# Side-chain replacements in a minibinder against an Amycolatopsis DksA C4-type protein

The site on this DksA C4-type domain-containing protein from Amycolatopsis posed a problem of mixed chemistry: nonpolar side chains lay among charged and polar ones, across helix, strand and loop. A binder at such a surface has to cover hydrophobic groups while leaving charges either paired or open to water.

Target sequence: MGNVIHAEPTDLLAVIRLRRGVVGECRRVSHLVPLPAEGPIPMQLTALCGEIILPSDAEVLNRIGGMPCEACLARQARREYRALR

Starting minibinder, 94 residues: GEDDDEFIIIVLIANLDKNNKIIEGIGAIFMPDMEPVFFTLPADYKKALDVINKALKKMFKGKKVKLEKDKNGEPYVIVDGKKIPAKIVIIWIN

A model of the two together, with the target as the first chain:
């Protein structure tokens, strides 16, 4: 067991995958995308890995599926490591 | 050395049931200067621990590796008999 989520009150971390048909199925990885906790959806979504995702191409997941974006996970792990030093 | 407080961080991104138990998840093990190791979690805590231990063994290939908890419940990893502190961070998915 370990420490639990510490996200800033105004930010959420969403799991976003590109909609079916935007890329091939083996390329539809799950990205981690910071979003404001309140307010309008940004005109462009920027994943932790740097991938720019248009909201019209985005599928917000409420359940983990498919392959994770390893670059996003690496960035999140690095962020958590820096926060816990 | 210096005051170099290195530790192993294990980040889990998981769905939880109504009792806050992991349903399924994905994760990464990170330590500076090491290649991160990625894995998926099954819907069983005991199996999840096995997956994490296998990932740690992959990170420290060729060494005896074991994830344990101290008397206060804080995790650490034993690598060839040496304790390395660990942190487990669970990120909830709505």
């Amino acid at each position: 067991m370990g420490n639990v989520i510490h996200a800033e009150p105004t930010d959420l971390l969403a799991v976003i995958r590109l909609r079916r048909g935007v890329v091939g199925e083996c390329r539809r990885v799950s990205h981690l995308v910071p979003l404001p906790a309140e307010g309008p959806i940004p005109m462009q979504l920027t994943a932790l890995c740097g991938e720019i995702i248009l909201p019209s191409d985005a599928e917000v997941l409420n359940r983990i599926g498919g392959m994770p974006c390893e670059a996003c996970l690496a960035r999140q792990a690095r962020r958590e490591y820096r926060a816990l030093r | 050395g210096e005051d170099d407080d290195e530790f192993i961080i294990i980040v889990l991104i998981a769905n939880l049931d109504k009792n806050n138990k992991i349903i399924e998840g994905i994760g990464a093990i990170f330590m500076p200067d090491m290649e991160p190791v990625f894995f998926t979690l099954p819907a069983d805590y005991k199996k999840a621990l096995d997956v994490i231990n296998k990932a740690l063994k992959k990170m420290f290939k060729g060494k005896k590796v074991k994830l344990e908890k101290d008397k206060n419940g804080e995790p650490y990893v034993i690598v060839d008999g040496k304790k390395i502190p660990a942190k487990i961070v669970i990120i909830w998915i709505n």

All structures and binding effects were computed, and experiments might show otherwise. Each variant carried one replacement in the binder and was compared with the incumbent, the best design up to that point. A replacement was carried forward only where stated.

## 1. F to Y at position 30

F30 lay in strand 2 of the binder, but its contacts could not be assigned because the model did not place the starting design reliably on the target. With Y there, predicted affinity rose sharply, and the variant became the incumbent. Y30 rested against A77, R78 and Y81 in the target's helix. Its hydroxyl may have suited this partly polar patch while the ring covered nonpolar surface, although no specific hydrogen bond accounted for the gain.

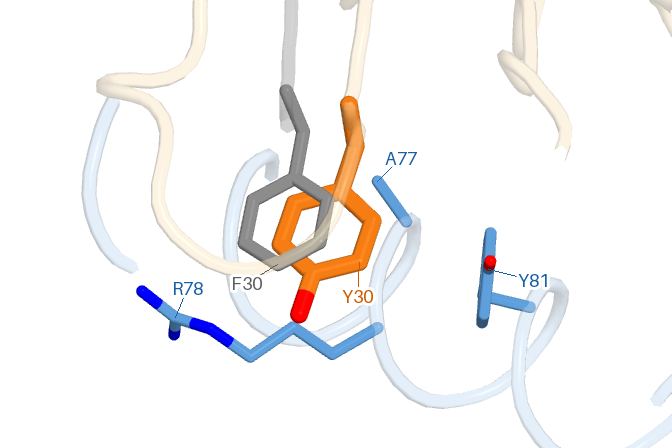
F (gray) to Y (orange) at binder position 30, with target residues A77, R78 and Y81 in blue. Only one of the repeated predictions is pictured each time, with dashes for its possible hydrogen bonds; a bond that most other predictions lack is treated as absent in the text.

## 2. F to V at position 7

F7, in a binder loop, touched target Y81, L84 and R85 and made a backbone hydrogen bond to Y81. The V variant was far less likely to bind, by the model. V7 reached only target L84, which binder I9 now also touched. The short side chain probably could not cover the surface that the ring had spanned.

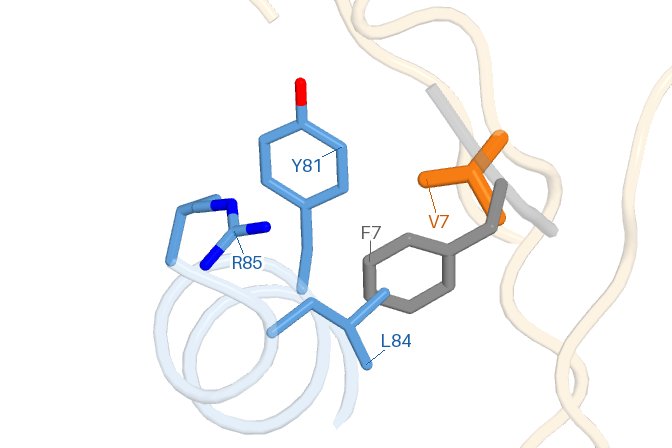
F to V at position 7, with target Y81, L84 and R85.

## 3. K to R at position 87

In strand 6, binder K87 lay against target L84. Replacement by R was predicted to be neutral. R87 kept that contact, presumably because both side chains offer a similar aliphatic stem.

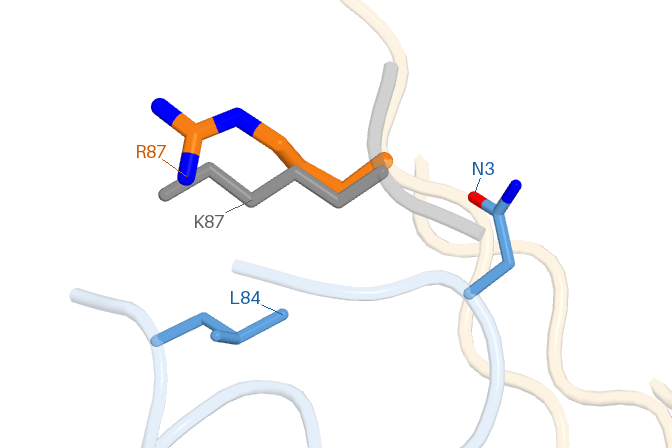
K to R at position 87, with target N3 and L84.

## 4. I to W at position 26

Binder I26, in strand 2, contacted target I64, P68 and L73. W was predicted to improve binding and joined Y30 in the incumbent. It kept those partners and also reached target V15 and S30, while binder I13 lost target L73 and binder I93 lost target I64. A broad aromatic ring likely filled this mostly hydrophobic region well enough to outweigh the losses.

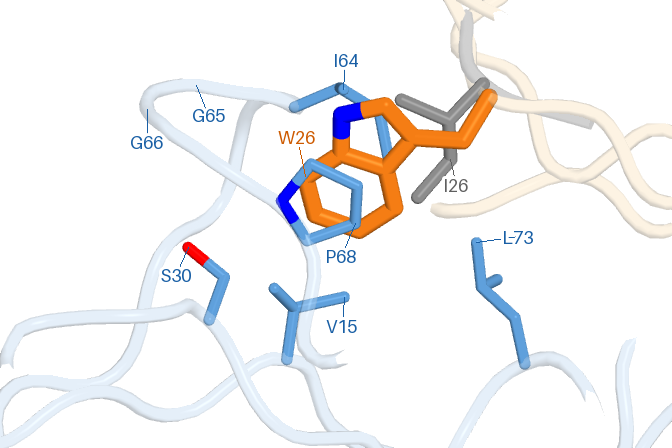
I to W at position 26, with target V15, S30, I64, P68 and L73.

## 5. F to A at position 38

From strand 3, binder F38 touched target E70, L73 and A74. Predicted binding was about the same with A. A38 retained E70 and L73, and contacts formed between binder I9, A28 and P36 and target A77, L73 and A74, respectively. These may have compensated for the missing ring. Binder F7 lost its backbone hydrogen bond to target Y81, suggesting that this bond mattered less than the F7 side chain.

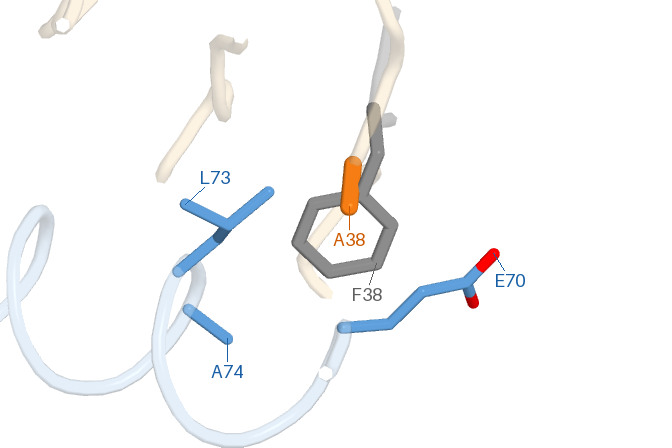
F to A at position 38, with target E70, L73 and A74.

## 6. I to Q at position 91

Binder I91, in strand 6, sat against target Q76 and E80. Introducing Q left predicted affinity essentially unchanged. Q91 hydrogen-bonded to both residues and touched target I5, as did binder I13 and I93. The new bonds may only have repaid the cost of taking an amide out of water.

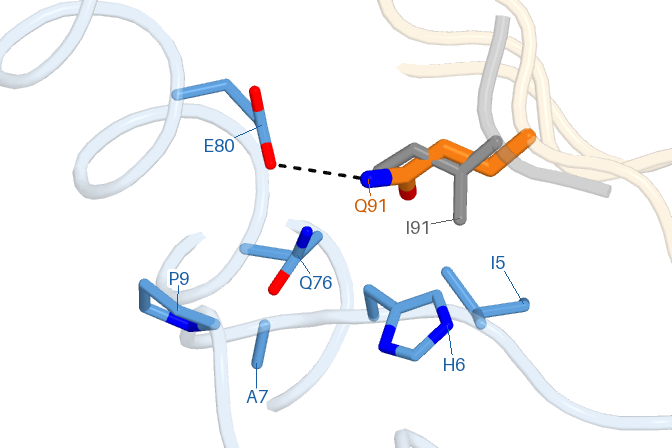
I to Q at position 91, with target I5, Q76 and E80.

## 7. E to G at position 74

In strand 5, binder E74 formed a hydrogen bond with target N3. The G variant was about as likely to bind as the incumbent, by the model. G74 had no persistent target contact, while binder W92 gained one with target H6. The lost bond apparently contributed little.

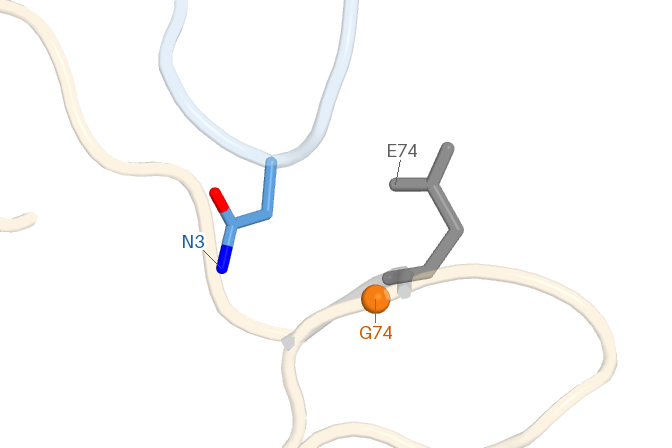
E to G at position 74, with target N3.

## 8. E to R at position 74

The same binder E74, hydrogen-bonded to target N3, was replaced by R. The charge reversal was predicted to be neutral. R74 did not engage the target consistently, and binder I91 exchanged target E80 for I5. Together with the G variant, this suggested little preference for size or charge here.

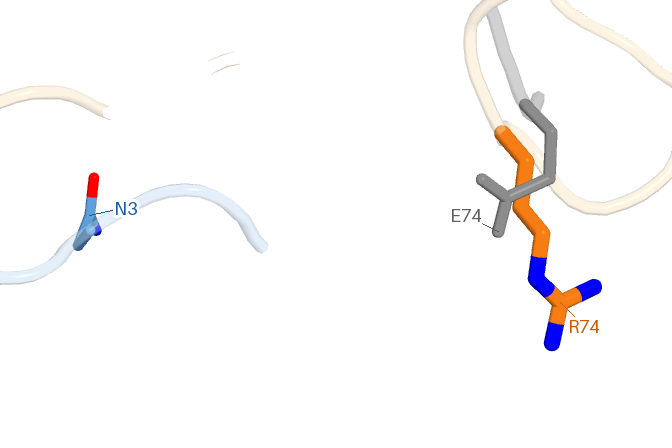
E to R at position 74, with target N3.

## 9. I to L at position 91

Binder I91, in contact with target Q76 and E80, was replaced by its isomer L. Predicted affinity held level. L91 touched the same residues, so the branching of the side chain seemed unimportant.

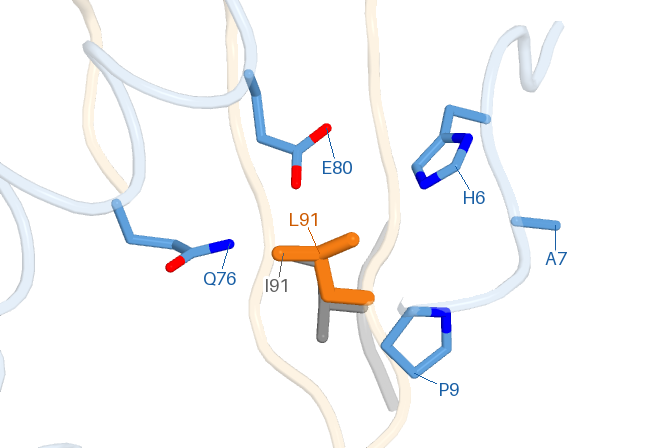
I to L at position 91, with target Q76 and E80.

## 10. W to N at position 92

Binder W92, in strand 6, lay across target A7, E8 and P9. Predicted binding was stronger with N, which was carried forward alongside Y30 and W26. N92 made no lasting target contact, but binder I93 regained target I64. Removing the bulky ring may have let the end of the binder settle more favorably, though the contacts did not fully explain the gain.

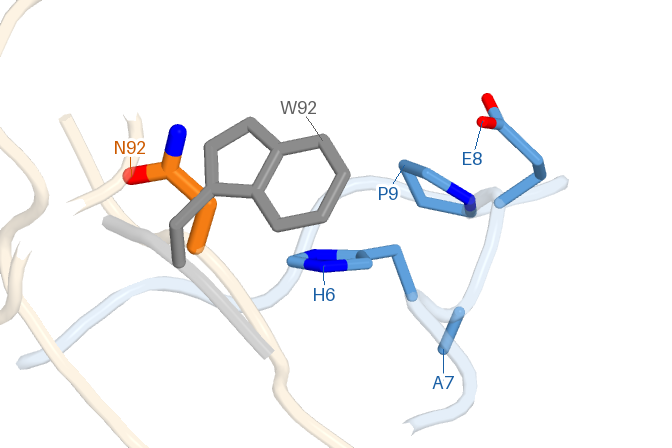
W to N at position 92, with target H6, A7, E8 and P9.

## 11. W to F at position 26

The incumbent's W26 touched target V15, S30, I64, P68 and L73. With F, predicted affinity neither rose nor fell appreciably, and W stayed. F26 traded target V15 for L32 and kept the other partners, consistent with a region that favored an aromatic ring without requiring an indole.

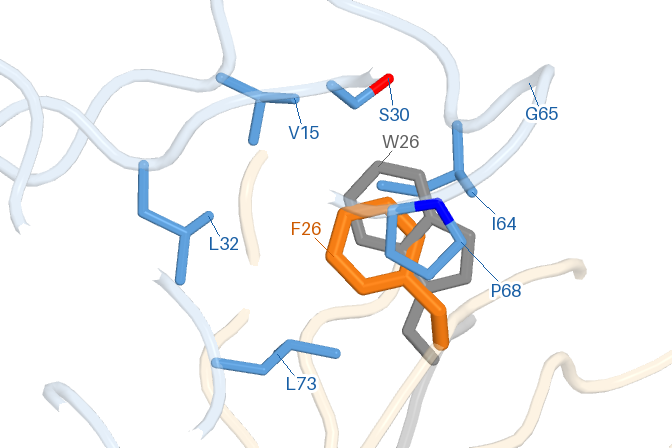
W to F at position 26, with target V15, S30, L32, I64, P68 and L73.

## 12. E to K at position 24

Binder E24, in strand 2, touched target R63 and I64 and formed a salt bridge with R63. Replacement by K had little effect on predicted binding. K24 kept only I64, while binder A28 gained contact with target L73. The salt bridge may have been worth little, as is common when water competes for both charges.

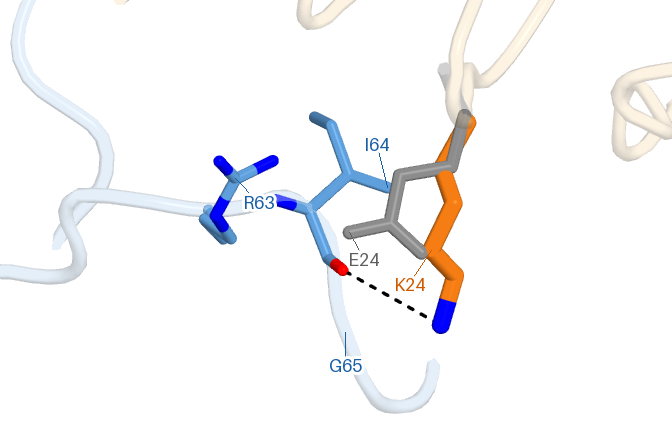
E to K at position 24, with target R63, I64 and G65.

## 13. A to D at position 28

Further along strand 2, binder A28 only grazed target L73 and A77. D was predicted to impair binding. D28 made fuller contact with both residues, but this placed a carboxylate against nonpolar side chains. The likely cost was loss of hydration without a compensating partner, perhaps with some crowding.

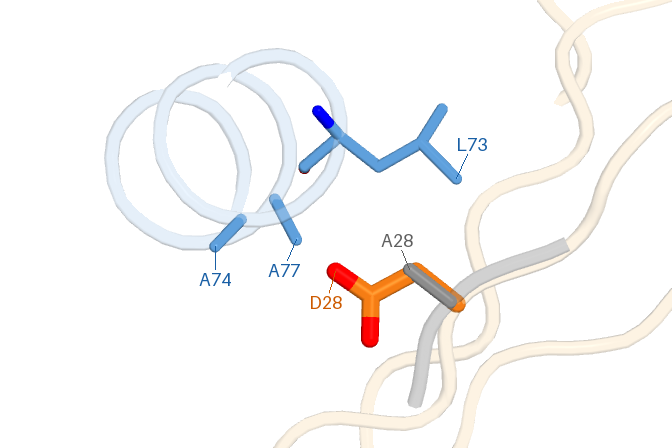
A to D at position 28, with target L73, A74 and A77.

## 14. I to L at position 88

Binder I88, in strand 6, touched target M1 and V4 and paired with the backbone of target I5 through hydrogen bonding. The L variant matched the incumbent in predicted affinity. L88 nevertheless held no stable target contact. The contacts did not explain this tolerance.

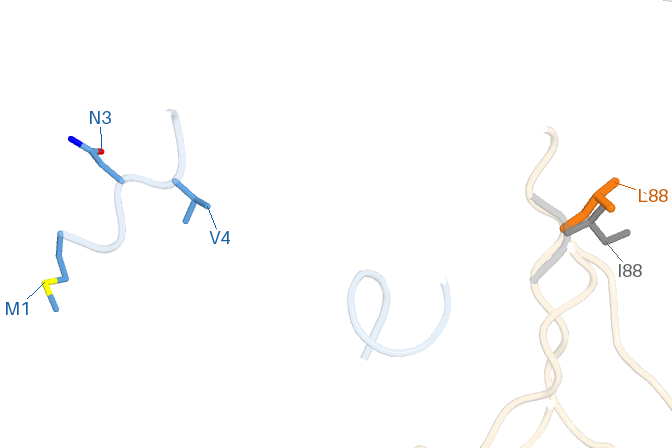
I to L at position 88, with target M1, N3 and V4.

## 15. F to V at position 38

Binder F38, which lay against target E70, L73 and A74, was replaced by V. The change was predicted to be neutral. V38 kept E70 and L73, binder A28 and P36 picked up target L73 and A74, respectively, and binder F7 lost its backbone bond to target Y81. As with A, nearby residues seemed to make up for a smaller side chain.

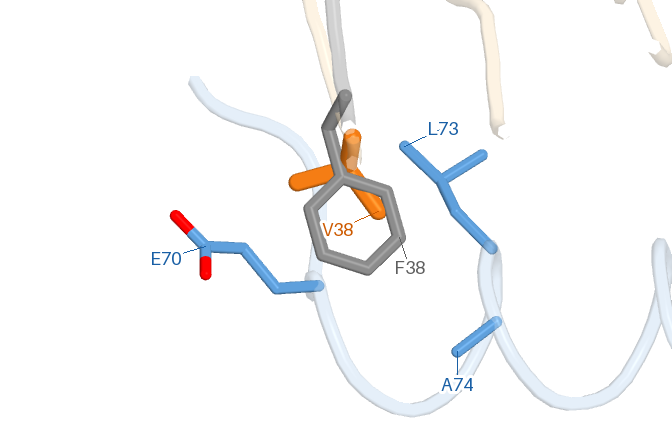
F to V at position 38, with target E70, L73 and A74.

## 16. K to E at position 87

Binder K87, beside target L84, was replaced by E. By the model, binding was neither more nor less likely. E87 still touched L84, and binder A28 gained target L73. Since K, R and E all served, the contact probably did not depend on charge.

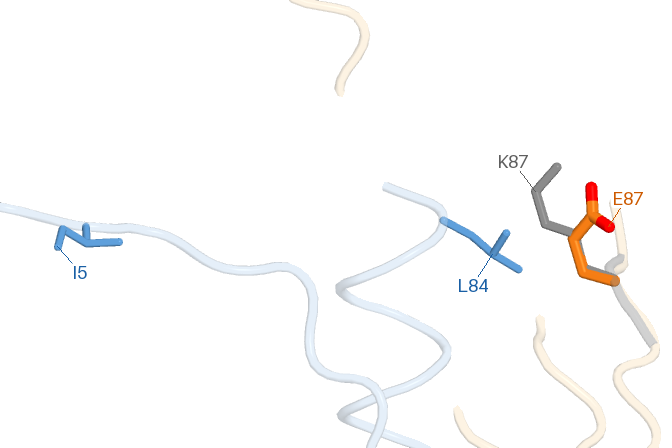
K to E at position 87, with target I5 and L84.

## 17. Y to E at position 45

Y45, in the binder's first helix, had no regular contact with the target. Predicted binding remained similar with E. E45 just brushed target M1, and binder E74 hydrogen-bonded to target N3. The position was probably too peripheral to matter much.

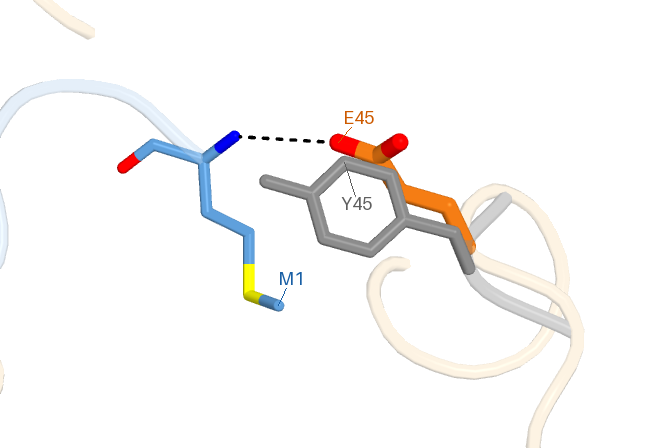
Y to E at position 45, with target M1.

## 18. I to T at position 90

In strand 6, binder I90 touched target V4 and H6 and shared backbone hydrogen bonds with target I5 and A7. Predicted affinity scarcely moved with T. T90 had no sustained target contact, so the contacts again left the outcome unexplained. As at position 88, association with the target's N-terminal segment may have added little.

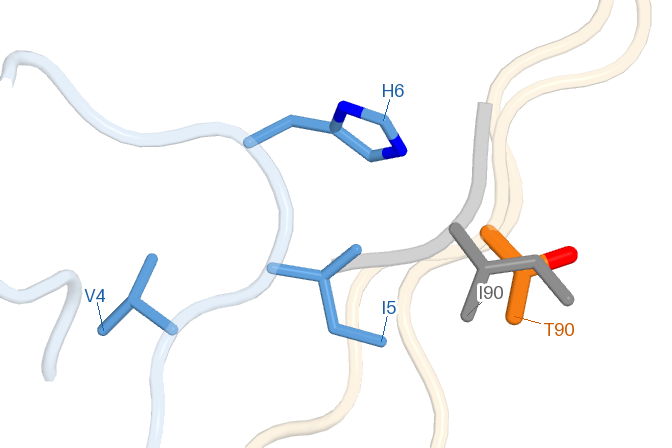
I to T at position 90, with target V4, I5 and H6.

## 19. I to L at position 9

Binder I9, in strand 1, contacted target E80 and Y81. L was predicted to be neutral and was not retained. L9 kept both partners and added target A77, suggesting that either aliphatic side chain covered this part of the helix adequately.

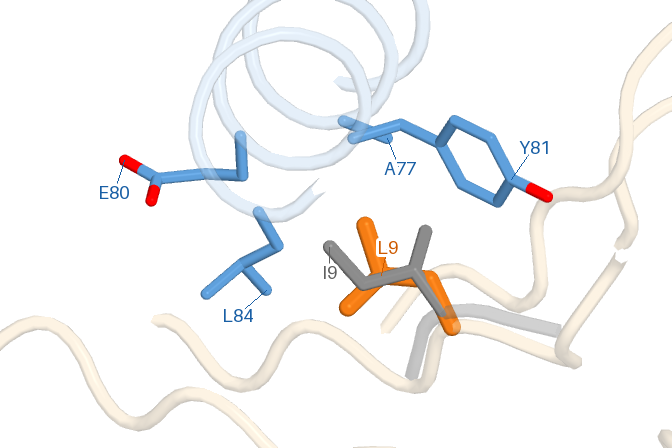
I to L at position 9, with target A77, E80, Y81 and L84.

## The best design and the preferences of the site

The best design combined F to Y at position 30, I to W at position 26 and W to N at position 92. Its predicted binding was far stronger than that of the starting design, and its interface was modelled with confidence.

Final sequence: GEDDDEFIIIVLIANLDKNNKIIEGWGAIYMPDMEPVFFTLPADYKKALDVINKALKKMFKGKKVKLEKDKNGEPYVIVDGKKIPAKIVIININ

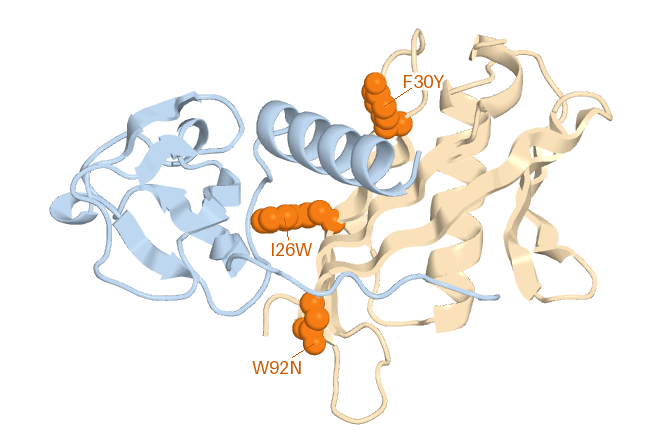
The final complex, with the target in pale blue, the binder in pale orange and the side chains that differ from the start as orange spheres.

The predictions favored an interface carried by aromatic side chains at binder positions 7, 26 and 30. Y was far better than F at position 30, against target A77, R78 and Y81, and F was far better than V at position 7, against target Y81, L84 and R85. At position 26, facing target I64, P68 and L73, W surpassed I and F did about as well as W. Large rings were not favored everywhere: A or V sufficed at position 38, and the small, polar N was preferred to W at position 92.

The model tolerated charge reversals at binder positions 24, 74 and 87, as well as the replacements tried at 9, 45, 88, 90 and 91, although each was tested only singly. Other binder residues at the interface, including V11, I13 and N15, were not varied, so their importance remained unknown.

Overall, the predictions favored keeping F at binder position 7, Y at 30, an aromatic ring at 26 and a small nonpolar residue at 28. They argued against shrinking the side chain at 7, leaving a bulky W at 92, or placing an acidic group at 28 against target L73 and A77.